# Substitutions in an antibody Fv modelled against a CobW/HypB/UreG domain

The target is a CobW/HypB/UreG nucleotide-binding domain-containing protein, possibly a single domain of it.

Target sequence: MADNLAANFSRELADYIIYVIDVAGGDKVPRKGGPGITQADLLVINKIDLAPHVGADLGVMDRDAKKMRGNGPTVFAQINAGTGVEQIVEQIVQAFHEK

Starting Fv, with heavy (H:) and light (L:) chains each numbered sequentially: VH: EVQLVQSGAEVKKPGASVKVSCKASGYNFILYYMYWVRQAPGQGLEWIGEIFSLFSLTNFNEKFKSRATLTVDTSTSTAYLELSSLRSEDTAVYYCARGANFKYWGQGTLVTVSS VL: DIQMTQSPSSLSASVGDRVTITCKASQNILSRLAWFQQKPGKAPKGLIYSANKLQSGVPSRFSGSGSGTDFTLTISSLQPEDFATYYCQQNLFLPITFGQGTKVEIK

Predicted structure:
């Protein structure tokens, strides 16, 4: 049953766009905009553990993402460690149920 | 209507294992993480780990990673925590909690580890 | 790991008092902060999520504020049923971590 639900999930969300950027690119990337930042159904800002090492301010990235995306969701994550994965899953699940 | 009902209290000797169950009802079990948290007597809350059944995704607090196993049985909507190589320091109340803001918690399972 | 430090460790207050509890994170956690209430012998109960959003069924006298590293839980008019221990929790970084707790006693 879980496999069948996952397969239906993928088919129902075939045009759902997740755009991923890394904190390693610096904290100015969201304010530059572009179709990925502004038009994706979900923005994921990944590798947040690197923020102190690259001098990126997550608060700045959050502010700029909200400005560029309006009500569009943004999730901060460290996917290889599982951080933020629950929030990503929640956004996908919400989009599936809203259809 | 959402309910998390845990198995009863356990008394164990050092070196043994314990398996705590958490039966969920009132929501779609496979679409939410299940979290495991413990609380030693008179102490604060400590996160053990989490499991998402749809994709079998697990994450653990490194403190427990070598001794803890998280599993689910989707046919019964039940999550399990197994903790091996028990020590007296593992004496605690063990809680399950549903993801999406930790709104729903099980009633807790007291595990006592004593010689 | 992200350390969560609550202040004060305990306090005594009278019914009707305004109570403020603070929580400081060792790193920027944005607004990924929750508050919990726990009464003796009971499971924790969620009060606030996302720093300032009230869980359904929680009385409006509870409110949360803050972002980044500094957060506050406020009980605007303390009621007899509010004596409990309160915990903050960050849920941006794994492992998820809790503050050490603040015990609120009613005089």
């Amino acid at each position: 049953m879980a496999d069948n639900l996952a397969a239906n999930f993928s088919r129902e969300l075939a045009d759902y766009i997740i755009y991923v950027i890394d904190v390693a690119g610096g904290d100015k990337v969201p304010r530059k905009g572009g179709p990925g930042i502004t038009q994706a159904d979900l923005l994921v800002i990944n590798k947040i553990d690197l923020a102190p090492h690259v001098g990126a301010d997550l608060g700045v990235m959050d502010r700029d993402a909200k400005k560029m995306r309006g009500n569009g969701p943004t999730v901060f994550a460290q996917i290889n460690a599982g951080t933020g994965v629950e929030q990503i899953v929640e956004q996908i699940v919400q989009a599936f149920h809203e259809k | 209507e959402v309910q998390l009902v845990q198995s009863g209290a356990e008394v164990k000797k050092p070196g043994a294992s314990v398996k705590v169950s958490c039966k969920a009802s009132g929501y779609n079990f496979i679409l939410y993480y299940m979290y495991w948290v413990r609380q030693a007597p008179g102490q604060g809350l400590e996160w053990i780990g989490e499991i998402f059944s749809l994709f079998s995704l697990t994450n653990f607090n490194e403190k427990f990673k070598s001794r803890a196993t998280l599993t689910v049985d989707t046919s019964t909507s039940t999550a399990y925590l197994e903790l091996s190589s028990l020590r007296s320091e593992d004496t605690a109340v063990y809680y399950c909690a549903r993801g999406a803001n930790f709104k729903y918690w099980g009633q807790g399972t007291l595990v006592t580890v004593s010689s | 790991d992200i350390q969560m430090t609550q202040s004060p460790s305990s306090l005594s207050a009278s019914v009707g008092d305004r109570v403020t509890i603070t929580c400081k994170a060792s790193q920027n956690i944005l607004s990924r902060l929750a508050w919990f209430q726990q009464k003796p012998g009971k499971a924790p109960k969620g009060l606030i999520y996302s720093a300032n959003k009230l869980q359904s069924g929680v009385p409006s006298r509870f409110s949360g504020s803050g972002s980044g590293t500094d957060f506050t839980l406020t009980i605007s008019s303390l009621q007899p049923e509010d004596f409990a221990t309160y915990y903050c929790q960050q849920n941006l970084f794994l492992p998820i971590t809790f503050g050490q707790g603040t015990k609120v006693e009613i005089k």

Every structure, gain, loss and neutral effect described here is a computational estimate, not a measurement.

Trial 1. H:Y32K puts lysine in place of a CDR-H1 tyrosine that has no stable contact with the target. In the prediction, it appears to impair binding, and the starting design remains the incumbent. The variant cannot be placed reliably on the target, so contacts offer no explanation.

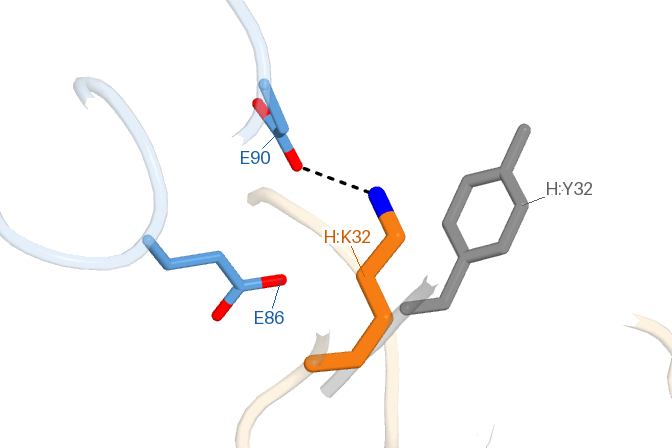
H:Y32K beside target E86 and E90, with the old side chain gray, the new one orange and target residues blue. Dashes in these pictures mark polar contacts in a single prediction; a bond that most other predictions lack is treated as absent in the text.

Trial 2. H:F52Y adds a hydroxyl to a CDR-H2 ring that rests on target V89, while H:N59D charges a side chain that grazes target A81 and G82. For this variant, the predicted affinity declines. No dependable pose emerges. Extra polarity may suit these uncharged surfaces poorly, but the two effects cannot be separated.

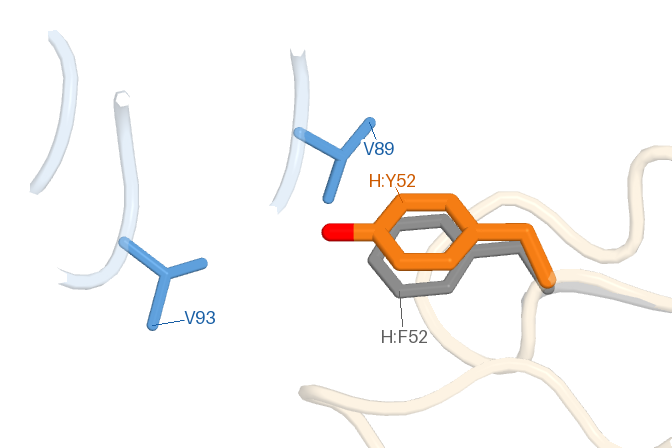
H:F52Y overlaid on the earlier pose, with target V89 and V93.

Trial 3. H:Y32K is paired with H:F52Y, replacing the uninvolved tyrosine and the phenylalanine on target V89. Grafting both onto the incumbent is predicted to loosen its grip. The pose is again uncertain. Because H:Y32K alone already fares worse, the result says little about the added hydroxyl.

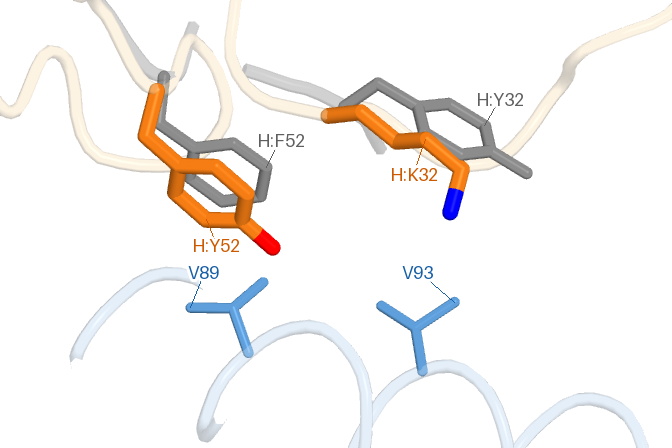
H:F52Y and H:Y32K overlaid on the earlier pose, with target V89 and V93.

Trial 4. H:A100Y enlarges a CDR-H3 alanine whose backbone hydrogen-bonds to target E86 and E90. The substitution appears to improve modelled binding, and the variant becomes the incumbent. The tyrosine keeps the backbone bond to E86, lies against target E86, Q87 and E90, and hydrogen-bonds to E90. A polar aromatic probably covers this helix face as a methyl group cannot.

The pose also shifts. H:Y32 now meets target E86, and H:Y33 bonds to the target G82 backbone and, through its own backbone, to E86. Meanwhile H:Y35 loses E86, and H:L31 no longer rests on target V93.

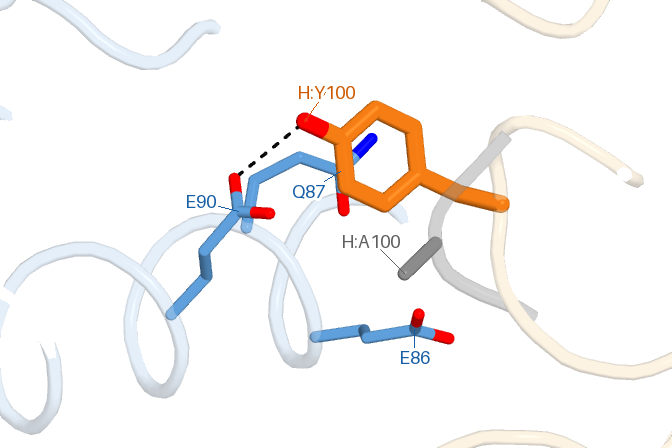
H:A100Y with target E86, Q87 and E90, the old binder overlaid on the new pose.

Trial 5. H:G99R, L:L30R and L:R32F are combined. The CDR-H3 glycine skims target E86. In CDR-L1, the leucine sits on target L58 and F76, and the arginine brushes target F76, G84 and Q87. For the triple variant, the computed affinity declines sharply, and no reliable pose is found. Crowding at H:99 or a charge on the hydrophobic patch under L:30 could be responsible, though neither is isolated.

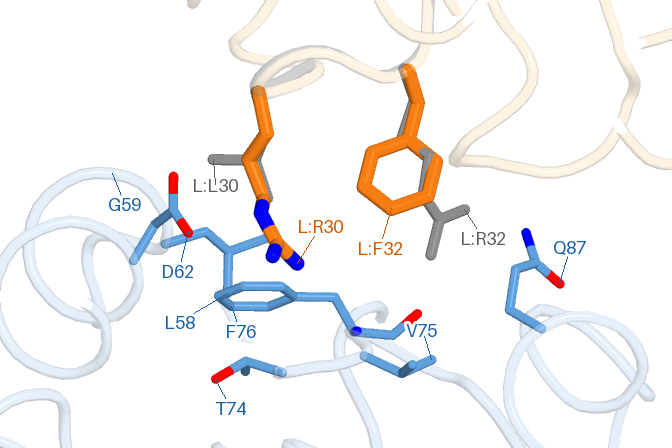
L:R32F and L:L30R overlaid on the earlier pose, with target residues including L58, D62, F76 and Q87.

Trial 6. H:L57I alters a CDR-H2 leucine lying on target V85, and L:R32T shortens the arginine at the edge of target F76, G84 and Q87. Grafting the pair onto the incumbent improves its predicted grip, and both are carried forward. The isoleucine settles on target G82, the threonine makes no lasting contact, and H:F52 gains contact with target E86. The branched side chain may fit the target loop better, or removing a long, little-used arginine may help; the credit cannot be assigned.

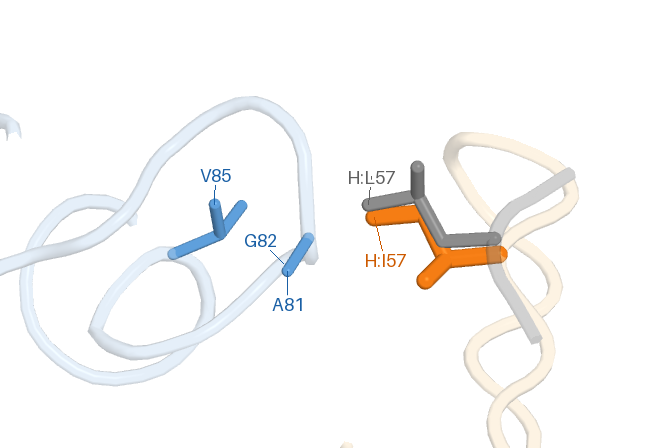
H:L57I with target A81, G82 and V85.

Trial 7. H:Y32K is tried with H:S56D and L:I29V. The tyrosine now lies against target E86, whereas the serine and isoleucine have no regular target partner. The set appears to have essentially no effect on predicted binding, and the incumbent stays. The lysine retains the contact with E86 and adds a salt bridge, while the other two positions remain unengaged. Either the charge pair is worth little or its companions offset it.

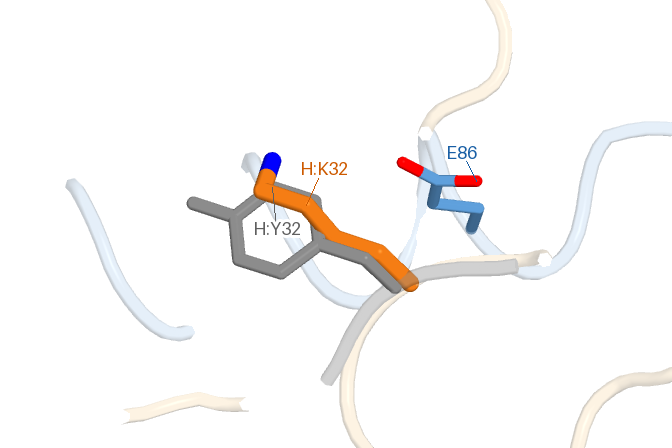
H:Y32K with target E86.

Trial 8. H:Y32K, again replacing the tyrosine on target E86, is joined by H:M34I in CDR-H1 and H:K103D in CDR-H3, where neither old residue steadily touches the target. For this variant, the predicted affinity improves, and all three substitutions enter the incumbent. The lysine again lies along E86 and forms the salt bridge, while H:I34 and H:D103 stay off the interface. The pose adopted with H:Y100 may be what lets a lysine work here, unlike in trial 1. Since trial 7 has the same bridge without a gain, the companions probably matter, perhaps through loop shape.

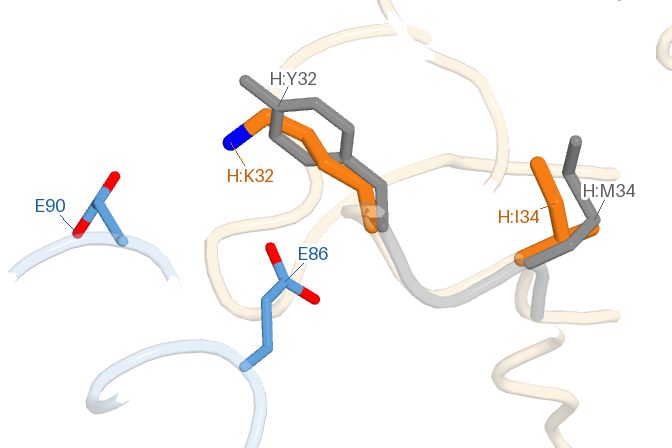
H:Y32K and H:M34I with target E86 and E90.

Trial 9. H:Y100R replaces the tyrosine that covers target E86, Q87 and E90 and hydrogen-bonds to both glutamates. Grafting it onto the incumbent is predicted to loosen its grip greatly. The arginine forms salt bridges with both glutamates but no longer packs against E90. H:K32 loses its own bridge to E86, and H:F52 loses contact with that residue. The ring's shape seems to count for more than added charge, and the two cations may compete for E86.

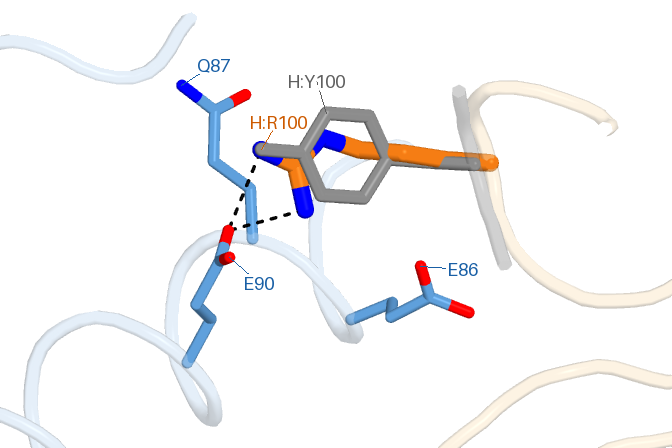
H:Y100R with target E86, Q87 and E90.

Trial 10. L:L30S makes the leucine on target L58 and F76 small and polar. In the model, it appears to impair binding severely. Serine only grazes target L58 and D62 and no longer reaches F76. Lost hydrophobic burial is the likely cause, which would also fit the arginine at this position in trial 5.

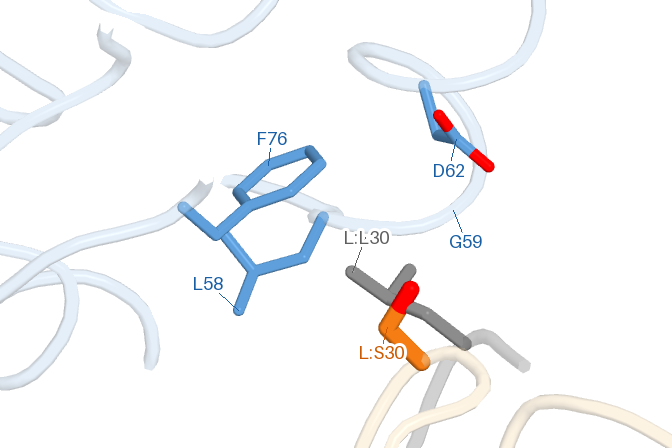
L:L30S with target L58, G59, D62 and F76.

Trial 11. H:K32M removes the charge paired with target E86, and L:L94Y enlarges a CDR-L3 leucine in slight contact with target A81 and T83. For the double variant, the expected affinity falls steeply. The complex has no trustworthy pose. Methionine cannot form the salt bridge, and tyrosine may crowd the target, but their shares are unknown.

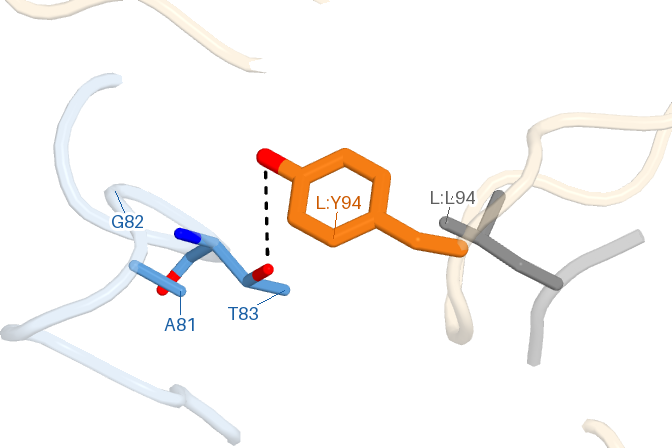
L:L94Y with target A81, G82 and T83.

Trial 12. H:G99M adds a side chain to the glycine that skims target E86. Grafting it onto the incumbent markedly loosens the modelled grip. Methionine makes only glancing contact with target E86 and E90. H:Y35 regains its hydrogen bond to E86 and H:N59 packs against target A81, but H:K32 loses its salt bridge and H:F52 leaves target V85 and E86. As with arginine in trial 5, bulk here plausibly disturbs the arrangement around E86.

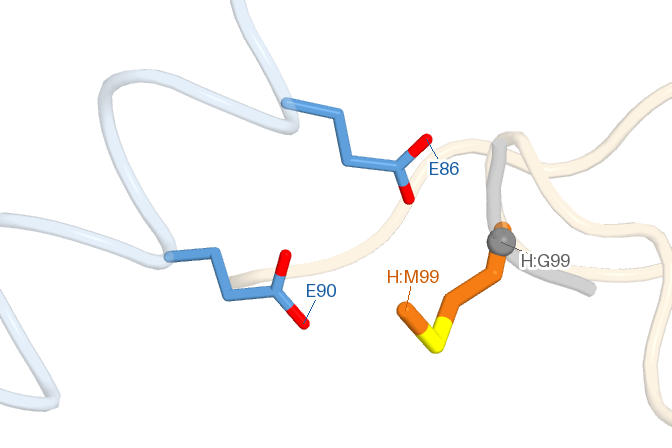
H:G99M with target E86 and E90.

Trial 13. H:F52R exchanges the ring lying on target V85 and E86 for a flexible cation. It appears to impair predicted binding heavily. The arginine merely brushes target G82 and V85 and forms no bridge to E86. H:F55 loses V85, H:I57 loses G82, and the H:K32 salt bridge disappears. New contacts from H:Y33, H:Y35 and H:N59 do not compensate. The nonpolar ring probably seats CDR-H2 on the helix, a reading consistent with the tyrosine variants in trials 2 and 3.

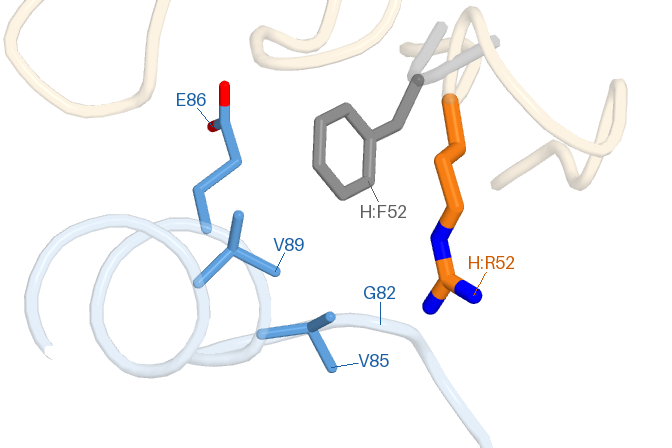
H:F52R with target G82, V85, E86 and V89.

Trial 14. H:L31I swaps in an isomer of a CDR-H1 leucine that lightly touches target E86, V89 and V93. For this variant, the predicted affinity holds roughly steady, and the incumbent is retained. Isoleucine makes firmer contact with V89 without a clear benefit, suggesting that this peripheral position accepts either aliphatic shape.

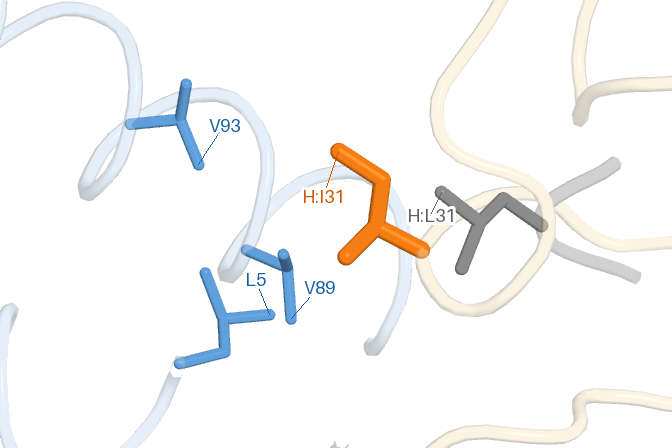
H:L31I with target L5, V89 and V93.

Trial 15. H:K32G deletes the side chain bridged to target E86, and H:Y100W enlarges the ring on target E86, Q87 and E90. Grafting both onto the incumbent is predicted to weaken its hold considerably. Glycine scarcely reaches E86. Tryptophan preserves both hydrogen bonds but not the packing on E90. H:Y35 bonds to E86 again, while H:F52 and H:F55 leave target V85 and H:F52 also leaves E86. The missing bridge, the larger ring or both may unseat the heavy chain.

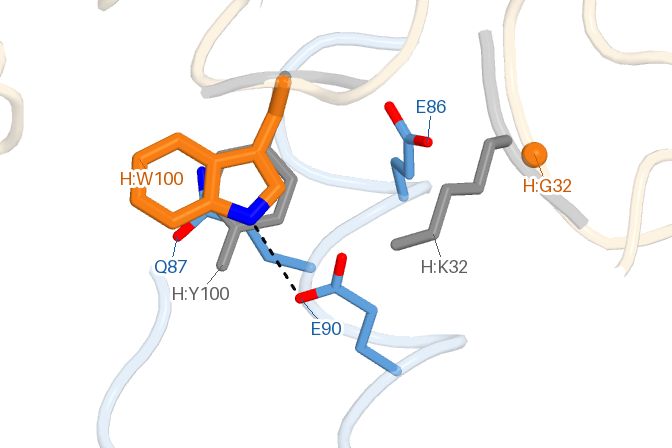
H:Y100W and H:K32G with target E86, Q87 and E90.

The best design overall is that of trial 8, carrying H:Y32K, H:M34I, H:L57I, H:A100Y, H:K103D and L:R32T. It is predicted to bind far better than the starting design, with moderate confidence in the modelled interface.

Final Fv: VH: EVQLVQSGAEVKKPGASVKVSCKASGYNFILKYIYWVRQAPGQGLEWIGEIFSLFSITNFNEKFKSRATLTVDTSTSTAYLELSSLRSEDTAVYYCARGYNFDYWGQGTLVTVSS VL: DIQMTQSPSSLSASVGDRVTITCKASQNILSTLAWFQQKPGKAPKGLIYSANKLQSGVPSRFSGSGSGTDFTLTISSLQPEDFATYYCQQNLFLPITFGQGTKVEIK

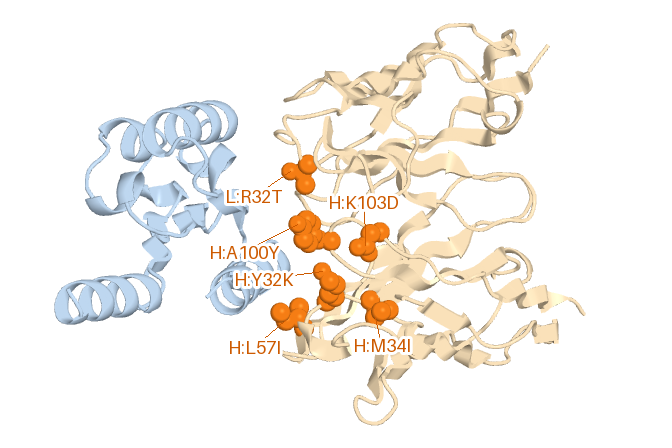
The final complex, with the target pale blue, the binder pale orange and side chains that differ from the start as orange spheres.

The predictions favor a binder centred on the target helix that carries E86, Q87 and E90. They favor tyrosine at H:100 across these residues, glycine at H:99 and, in this pose, lysine at H:32 paired with E86, although the lysine's separate contribution is unresolved. H:Y33 and H:N59 add hydrogen bonds to the target backbone at G82 and A81.

Around this polar centre, the models favor nonpolar side chains: H:F52 and H:F55 on target V85, H:L54 on target V89, H:I57 on target G82, L:L30 on target L58 and F76, and L:L92 and L:F93 on target I48. Of these, single substitutions support H:F52 and L:L30 most directly. The predictions disfavor polar or charged replacements at those two positions, bulk at H:99, and arginine at H:100, even though it forms salt bridges with the target's glutamates.